Researcher: The target is peptide deformylase from Longispora fulva, possibly just one domain of it: MTIVQDPCSTMASLGVAQMGDPQLSRFARRLTLPAERSVAERVEEALLLAAERVQHHHPFANGLGVAANQLGYAESVAVVRPRDGGYLTFFNPRIIERSVEHDEQYEGCLSFFDVRGLVPRPLRIVVAHTGIDGVERKSEFTAGLARLVGHELDHLEGRLYTAHMRTPLMPVEEYLRIRKDWDYGQS

The starting design is a 65-residue minibinder: MPEAIEFRKSFDKDNPDDLYKFYSHMNDKTLKEFYEELKKLYKKKGSKKDIKKLYKKFMKKLAKQ

Co-folded model of the target and the binder:
């Protein structure tokens, strides 16, 4: 079984808001932690369950992220499943440092999953975020994980990856065809 | 990816900063309209020329807002 027939309809059926939904353009509300711990944990649980449903339906080798506003939650929460597994949860995250050095890689988004975009992003970021205990924390991410985290943090600021692009969007079928031809040309 | 780089160079020659402004400042409604028209154009296998025409159409729409 594949998801070839309609990836956007599939993601919508899994509860992911789709392009055009005004929720995707709204700025996330900061949590007051630890006072709002029960809200934070409820939203985190919802995101983790959604991420698992998505992963089961469409396995992502390079990682997956889900932001709260993609599931209709207003709170500043995102979860990221890196390539090597496990989950990172962020409450009230914001990027506080960006390297000058950038790369460009293709991204997909669960909220408009039938296209891909070539997106420039910093190779290194530092993220400030709030622990469930209310303590401010800083985490550093590089390369692909920095890209994945940055993608989700954009969502929490009401931004889609298209806001960073300088090139046309590409339908996923064309992207996959180009990637396949490229792989053959690399040997 | 060589094909992706070559395609990007084609747009960089024409309107590199215009595409950035286009994506960065588009409201949700216009972005959805653009996305739906782009999908229709790809479904009927529109040419690169047709795709560029679609982008120019929406750039003009955005400029009048």
């Amino acid at each position: 079984m594949t998801i070839v027939q309609d990836p956007c309809s599939t993601m919508a059926s899994l509860g992911v808001a789709q392009m055009g939904d005004p929720q995707l353009s709204r700025f996330a509300r900061r949590l007051t932690l630890p006072a709002e711990r029960s809200v934070a944990e409820r939203v985190e649980e919802a995101l983790l369950l959604a991420a698992e449903r998505v992963q089961h339906h469409h396995p992502f080798a390079n990682g997956l992220g889900v932001a709260a506003n993609q599931l209709g939650y207003a709170e500043s929460v995102a979860v990221v499943r890196p390539r090597d597994g496990g989950y990172l949860t962020f409450f009230n995250p914001r990027i506080i440092e960006r390297s000058v050095e950038h790369d460009e890689q293709y991204e997909g988004c669960l909220s408009f999953f039938d296209v891909r975009g070539l997106v420039p992003r910093p190779l290194r970021i530092v993220v400030a975020h709030t622990g469930i205990d209310g303590v401010e924390r800083k985490s550093e991410f590089t390369a692909g994980l920095a890209r994945l985290v940055g993608h989700e943090l954009d969502h929490l600021e009401g931004r889609l990856y298209t806001a960073h692009m300088r090139t046309p969007l590409m339908p996923v079928e064309e992207y996959l065809r180009i990637r396949k031809d490229w792989d053959y040309g690399q040997s | 990816m060589p094909e992706a780089i070559e395609f990007r160079k084609s747009f960089d020659k024409d309107n590199p900063d215009d595409l950035y402004k286009f994506y960065s400042h588009m409201n949700d409604k216009t972005l959805k309209e653009f996305y739906e028209e782009l999908k229709k154009l790809y479904k009927k296998k529109g040419s690169k020329k047709d795709i560029k025409k679609l982008y120019k159409k929406f750039m003009k729409k955005l400029a009048k807002q």

What is the site like?

Modeller: It is mostly loops, including target M19 and G20, F112 to V115, and M165 to P171, with nearby helical residues such as T162 and E173. The starting design has no reliable pose on the target. Every structure and outcome here is a computed prediction, untested by experiment.

Researcher: The first trial is P to I at binder position 2, in a loop, with no known contacts. I claim the variant is predicted to bind better. Agree or disagree?

Modeller: Disagree; it is predicted to bind worse. It also lacks a dependable pose, so no contacts explain the drop.

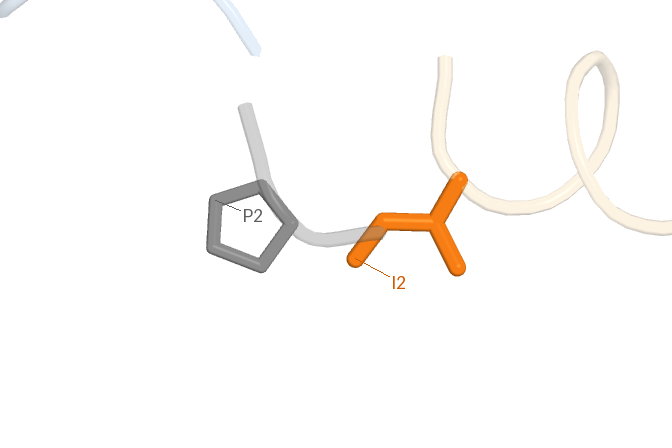
P to I at position 2, with no target residue near enough to draw; close-ups show the old side chain in gray, the new one in orange and target residues in blue. Here and below, any dashes link polar atoms that lie close in one sampled model; the text follows the consensus of the predictions, so the two can differ.

Researcher: Would A to F at position 4, another loop residue without known contacts, make a stronger or a weaker candidate?

Modeller: Weaker, the prediction suggests. The binder's placement remains uncertain, so I can't tie the loss to any contact.

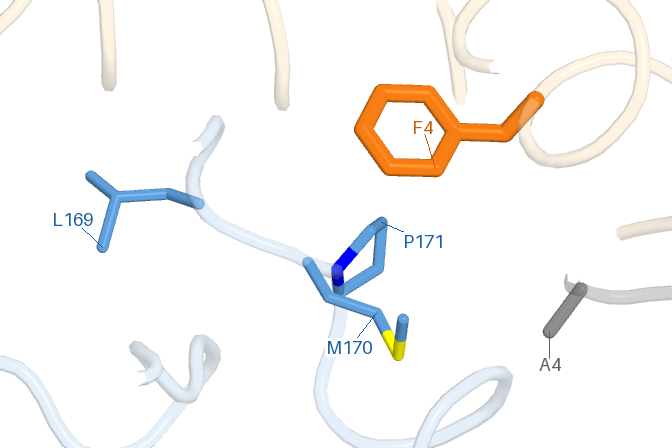
A to F at position 4, with target L169, M170 and P171.

Researcher: Tell me whether Y to I at position 55, in helix 3, affects binding. The tyrosine has no established partner.

Modeller: It seems to: predicted binding weakens. Neither version docks convincingly, which leaves the cause open. The starting design remains the parent, the best so far, on which each replacement is made.

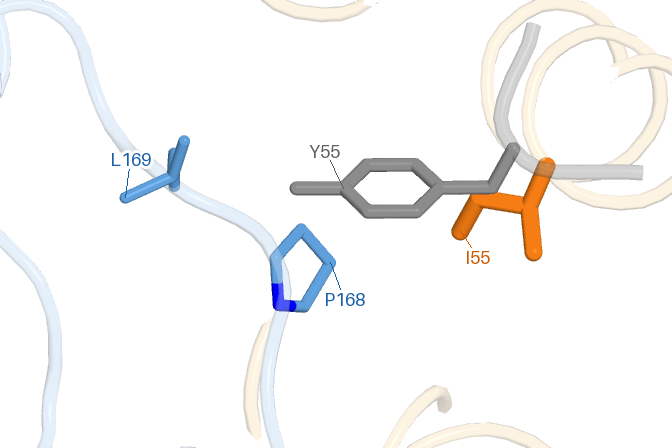
Y to I at position 55, with target P168 and L169.

Researcher: Take K to Y at position 32, in helix 2, again without known contacts. My claim is that this improves predicted binding.

Modeller: Agree, and by a large margin. A well-defined pose appears, with binder Y32 resting on target M19 and G20. A flat ring probably suits the methionine and the exposed backbone at glycine better than a flexible, charged lysine does. This variant becomes the parent.

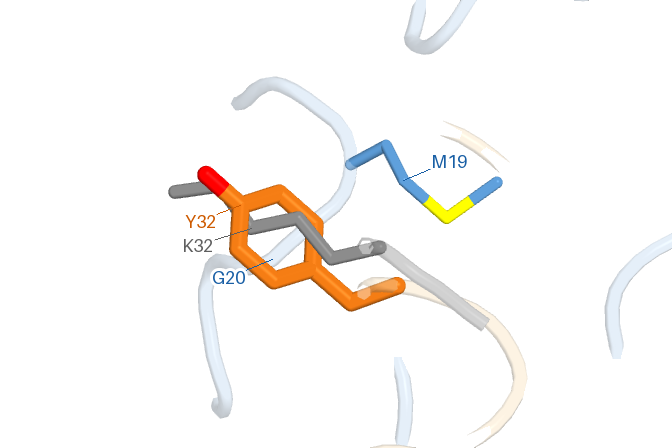
K to Y at position 32, with target M19 and G20.

Researcher: Binder L38, in helix 2, sits against target L169. Is L to D at position 38 a stronger or a weaker candidate?

Modeller: Far weaker in the prediction, and the pose becomes unreliable. Aspartate would put a charge against a hydrophobic side chain, likely giving up water with little in return.

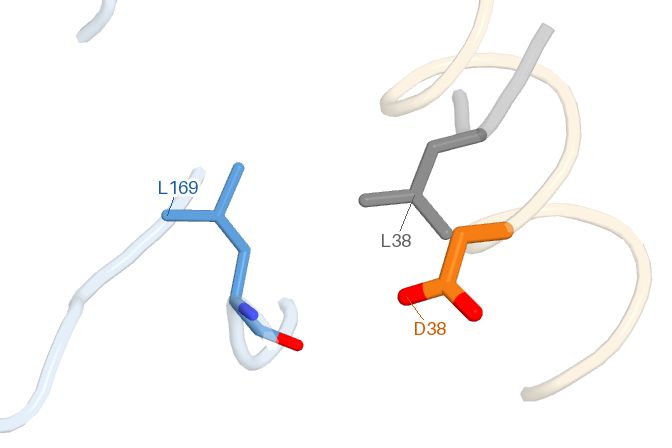
L to D at position 38, with target L169.

Researcher: Binder Y42, also in helix 2, touches target P171 and hydrogen-bonds to the L169 backbone. Does Y to L at position 42 affect binding?

Modeller: It seems to: predicted binding weakens sharply, and the binder has no clear placement. Leucine has neither a hydroxyl nor a ring to lay against proline. Either loss could matter, and this trial can't separate them.

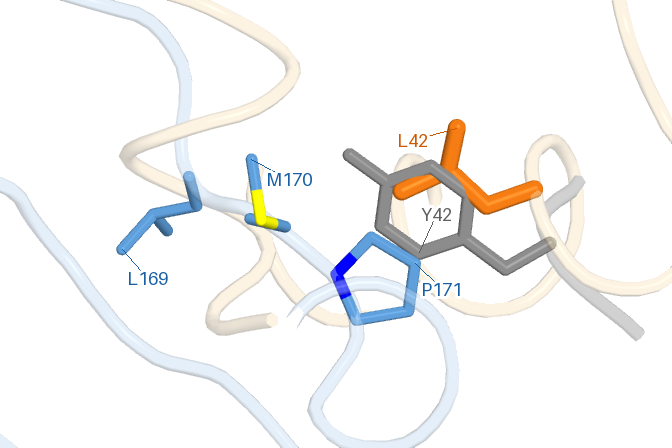
Y to L at position 42, with target L169, M170 and P171.

Researcher: In this parent, binder Y55 lies on target P168 and hydrogen-bonds to the L169 backbone. Suppose I claim that Y to S at position 55 gives a better predicted binder.

Modeller: I disagree; it is predicted to be far worse, with no trustworthy pose. Serine keeps a hydroxyl but is probably too short to reach that backbone or cover the proline. Isoleucine also lost here, in the starting design, which fits a need for tyrosine's ring and reach.

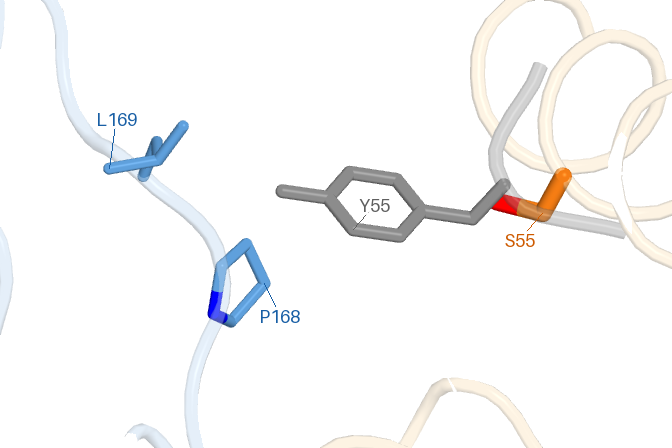
Y to S at position 55, with target P168 and L169.

Researcher: Binder R8, in a loop, forms a salt bridge with target E104 and touches T167. Would R to K at position 8 be stronger or weaker?

Modeller: Weaker, by the prediction. K8 makes no lasting contact, and the pose shifts. Binder D17 gains a salt bridge with target R166, but binder Y23 loses its hydrogen bond to the T167 backbone, and Y55 lets go of P168 and L169. Those losses may explain the drop, though why lysine prompts them is unclear.

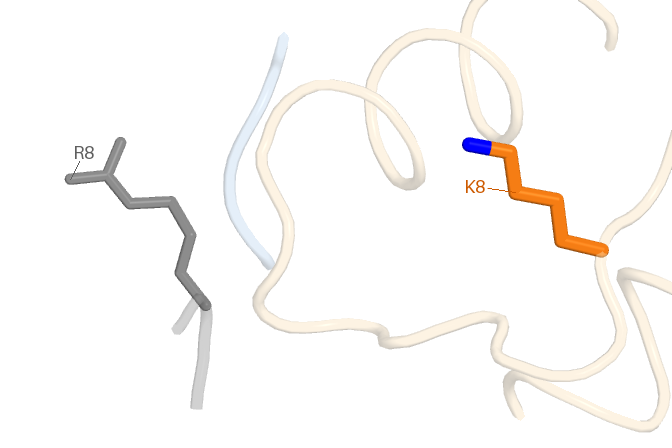
R to K at position 8, with no target residue near enough to draw.

Researcher: Tell me whether Y to W at position 32 affects binding. The tyrosine rests on target M19 and G20.

Modeller: It seems to: predicted binding falls steeply, and the pose is no longer dependable. An aromatic ring alone is evidently insufficient. Tryptophan may be too broad for this spot, or tyrosine's hydroxyl may matter.

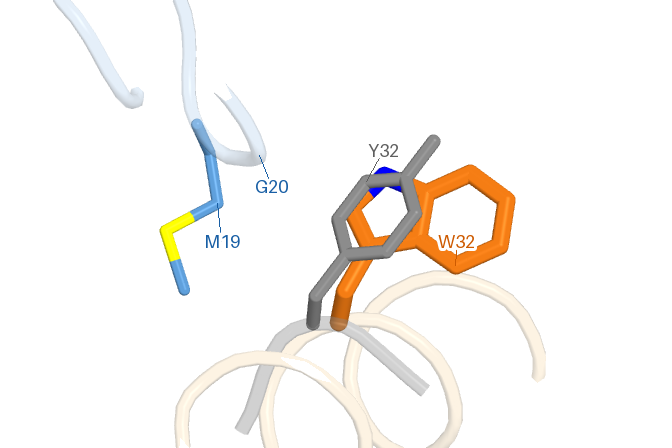
Y to W at position 32, with target M19 and G20.

Researcher: Consider L to F at position 38, where leucine meets target L169. I claim it is predicted to bind better than the parent.

Modeller: Agree, the prediction improves. F38 keeps L169 and also reaches target V115 and P171, so the larger ring probably fills this hydrophobic patch more fully. Binder Y42 loses its hydrogen bond to the L169 backbone, suggesting that bond is dispensable. This is the new parent, carrying Y32 and F38.

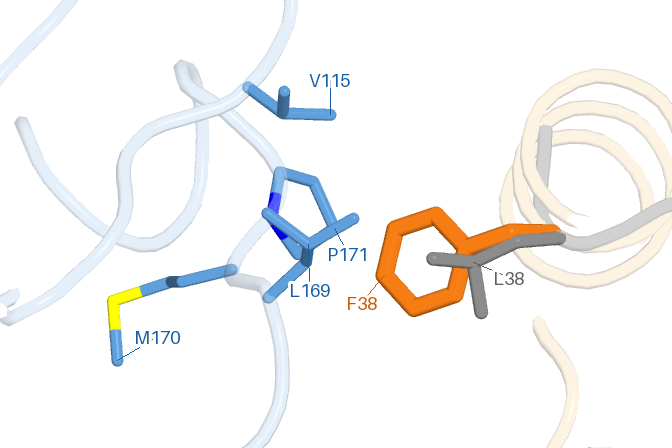
L to F at position 38, with target V115, L169, M170 and P171.

Researcher: Binder L19, in helix 1, nestles against target R166, T167 and P168. Is L to M at position 19 a stronger or a weaker candidate?

Modeller: Much weaker, as modelled. Methionine touches the same residues, so the contacts don't account for it. Perhaps branched leucine fits more snugly than a flexible, unbranched chain.

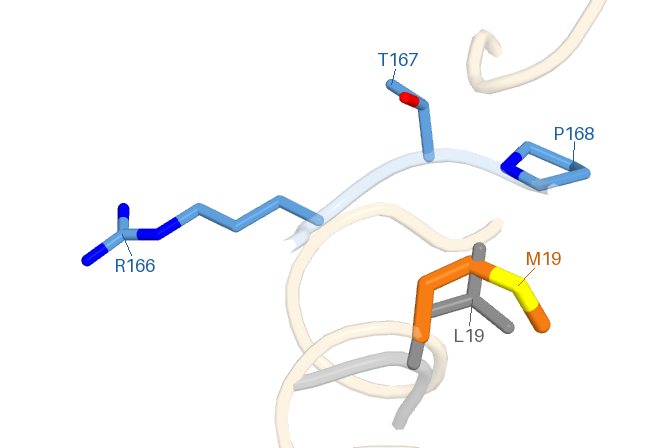
L to M at position 19, with target R166, T167 and P168.

Researcher: Binder D17, in helix 1, only grazes target R166. Does D to E at position 17 affect binding?

Modeller: It doesn't appear to; the prediction is about level, and the parent stays. The longer E17 does form a salt bridge with R166, but competition from water may leave such a pair little net benefit.

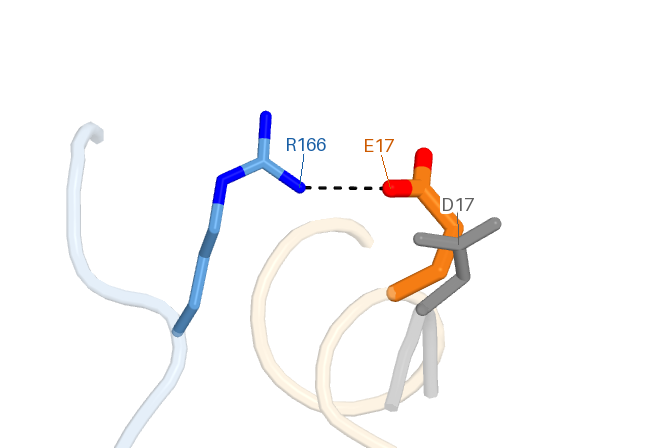
D to E at position 17, with target R166.

Researcher: Binder Y23, in helix 1, contacts target T162, M165 and T167, and hydrogen-bonds to the backbone of T167 and L169. I claim Y to H at position 23 improves predicted binding.

Modeller: Disagree; it is expected to bind worse. H23 keeps M165 and the bond to T167, but loses the other packing and the bond to L169. Binder F38 picks up target M170, which doesn't compensate. The smaller ring probably cannot span this loop as tyrosine does.

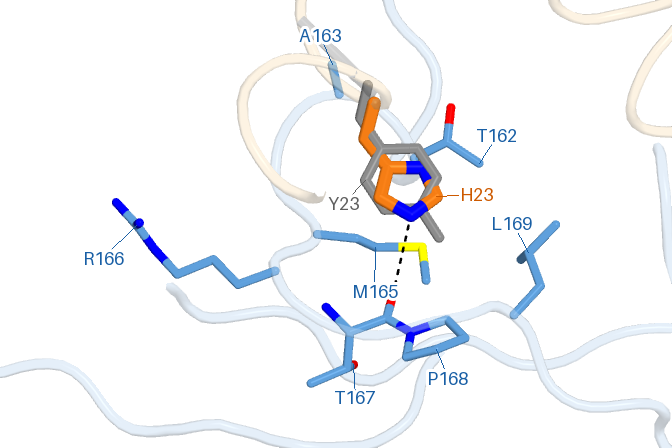
Y to H at position 23, with target T162, A163 and M165 to L169.

Researcher: Would R to D at position 8 be stronger or weaker? Arginine still pairs with target E104 and touches T167.

Modeller: Neither; its predicted binding is about equal, so R8 stays. D8 holds no steady contact, while binder L31 gains one with target T162. Since reversing the charge is tolerated, the E104 salt bridge seems inessential, and losing it is unlikely to explain the lysine result.

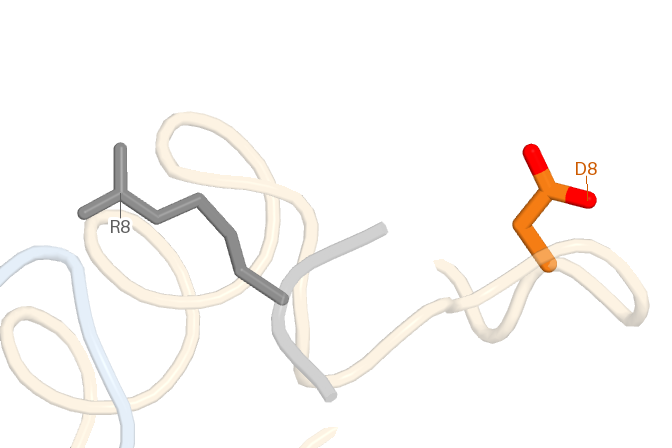
R to D at position 8, with no target residue near enough to draw.

Researcher: Binder Y20, in helix 1, leans on target R166. Tell me whether Y to A at position 20 affects binding.

Modeller: It seems to: predicted binding improves. A20 still touches R166, and binder L31 gains contact with target T162. Removing the bulky ring may let the helix settle more comfortably against the loop, and alanine also favors helices. A20 joins Y32 and F38 in the parent.

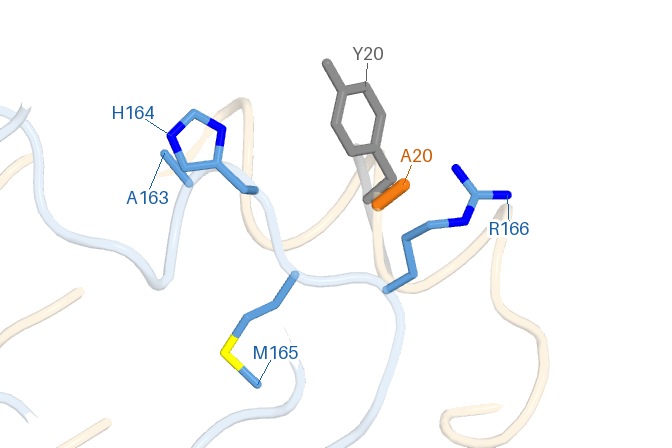
Y to A at position 20, with target A163, H164, M165 and R166.

Researcher: Binder K13, in a loop, just brushes target P168. My claim is that K to I at position 13 gives a better predicted binder.

Modeller: Agree, it is predicted to bind better. I13 sits against P168, whose nonpolar ring likely suits a compact hydrophobic neighbor better than a mobile, charged one. I13 is carried forward too.

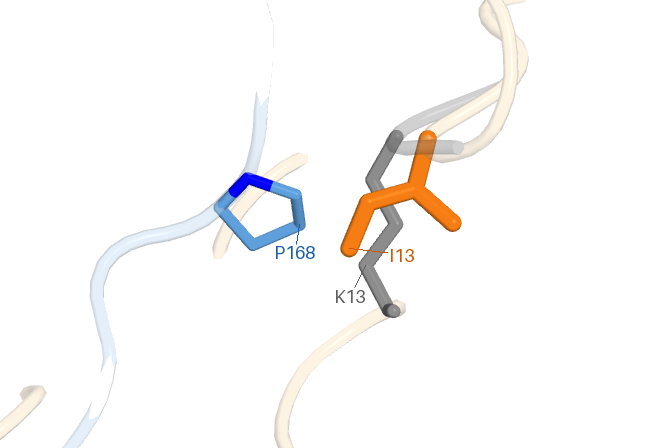
K to I at position 13, with target P168.

Researcher: Would L to K at position 19 be stronger or weaker? The leucine still lies against target R166, T167 and P168.

Modeller: Far weaker in the prediction, with no reliable pose. A positive charge beside R166 is probably unfavorable. Neutral methionine also lost heavily, though, so leucine's shape may matter as well.

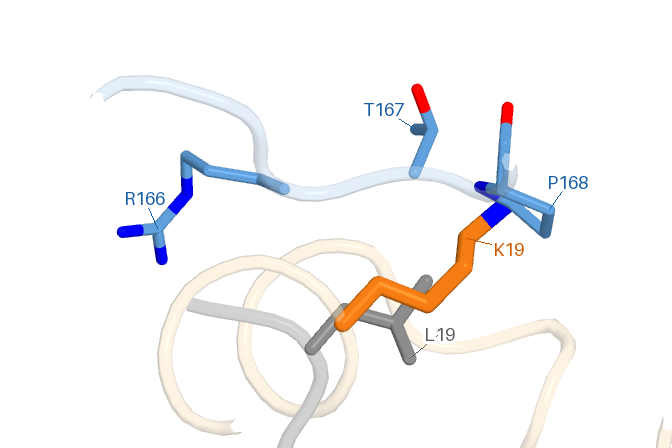
L to K at position 19, with target R166, T167 and P168.

Researcher: Which design is best overall?

Modeller: The parent carrying I13, A20, Y32 and F38. It has a confidently modelled interface and is predicted to bind far better than the start: MPEAIEFRKSFDIDNPDDLAKFYSHMNDKTLYEFYEEFKKLYKKKGSKKDIKKLYKKFMKKLAKQ

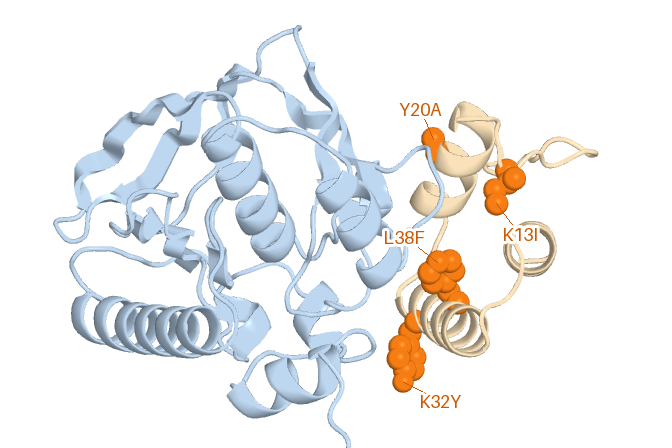
The whole final complex, with the target in pale blue, the binder in pale orange and side chains that differ from the start as orange spheres.

Researcher: What does this target want from a binder?

Modeller: The predictions favor close, mostly nonpolar packing along the target's M165 to P171 loop, with tyrosines reaching its backbone. Binder I13, L19 and Y55 gather around target P168. Y23 hydrogen-bonds to the backbone of T167 and L169, and Y55 to that of L169. Position 20 does better with alanine than with tyrosine beside target R166.

On helix 2, they favor tyrosine at 32 over target M19 and G20, phenylalanine at 38 against V115, L169 and P171, and tyrosine at 42, which in the final design touches P171 and hydrogen-bonds to E173. Binder Y35 contacts target M19, F112, D114 and V115, and binder D28 hydrogen-bonds to S25, but neither is varied in these trials.

The predictions disfavor charged side chains at 19 and 38, and shrinking the tyrosines at 23, 42 and 55. Even similar residues can cost predicted binding, as methionine at 19, tryptophan at 32 and lysine at 8 show. Salt bridges from positions 8 and 17 appear to matter less than side chains shaped to fit the target's loops.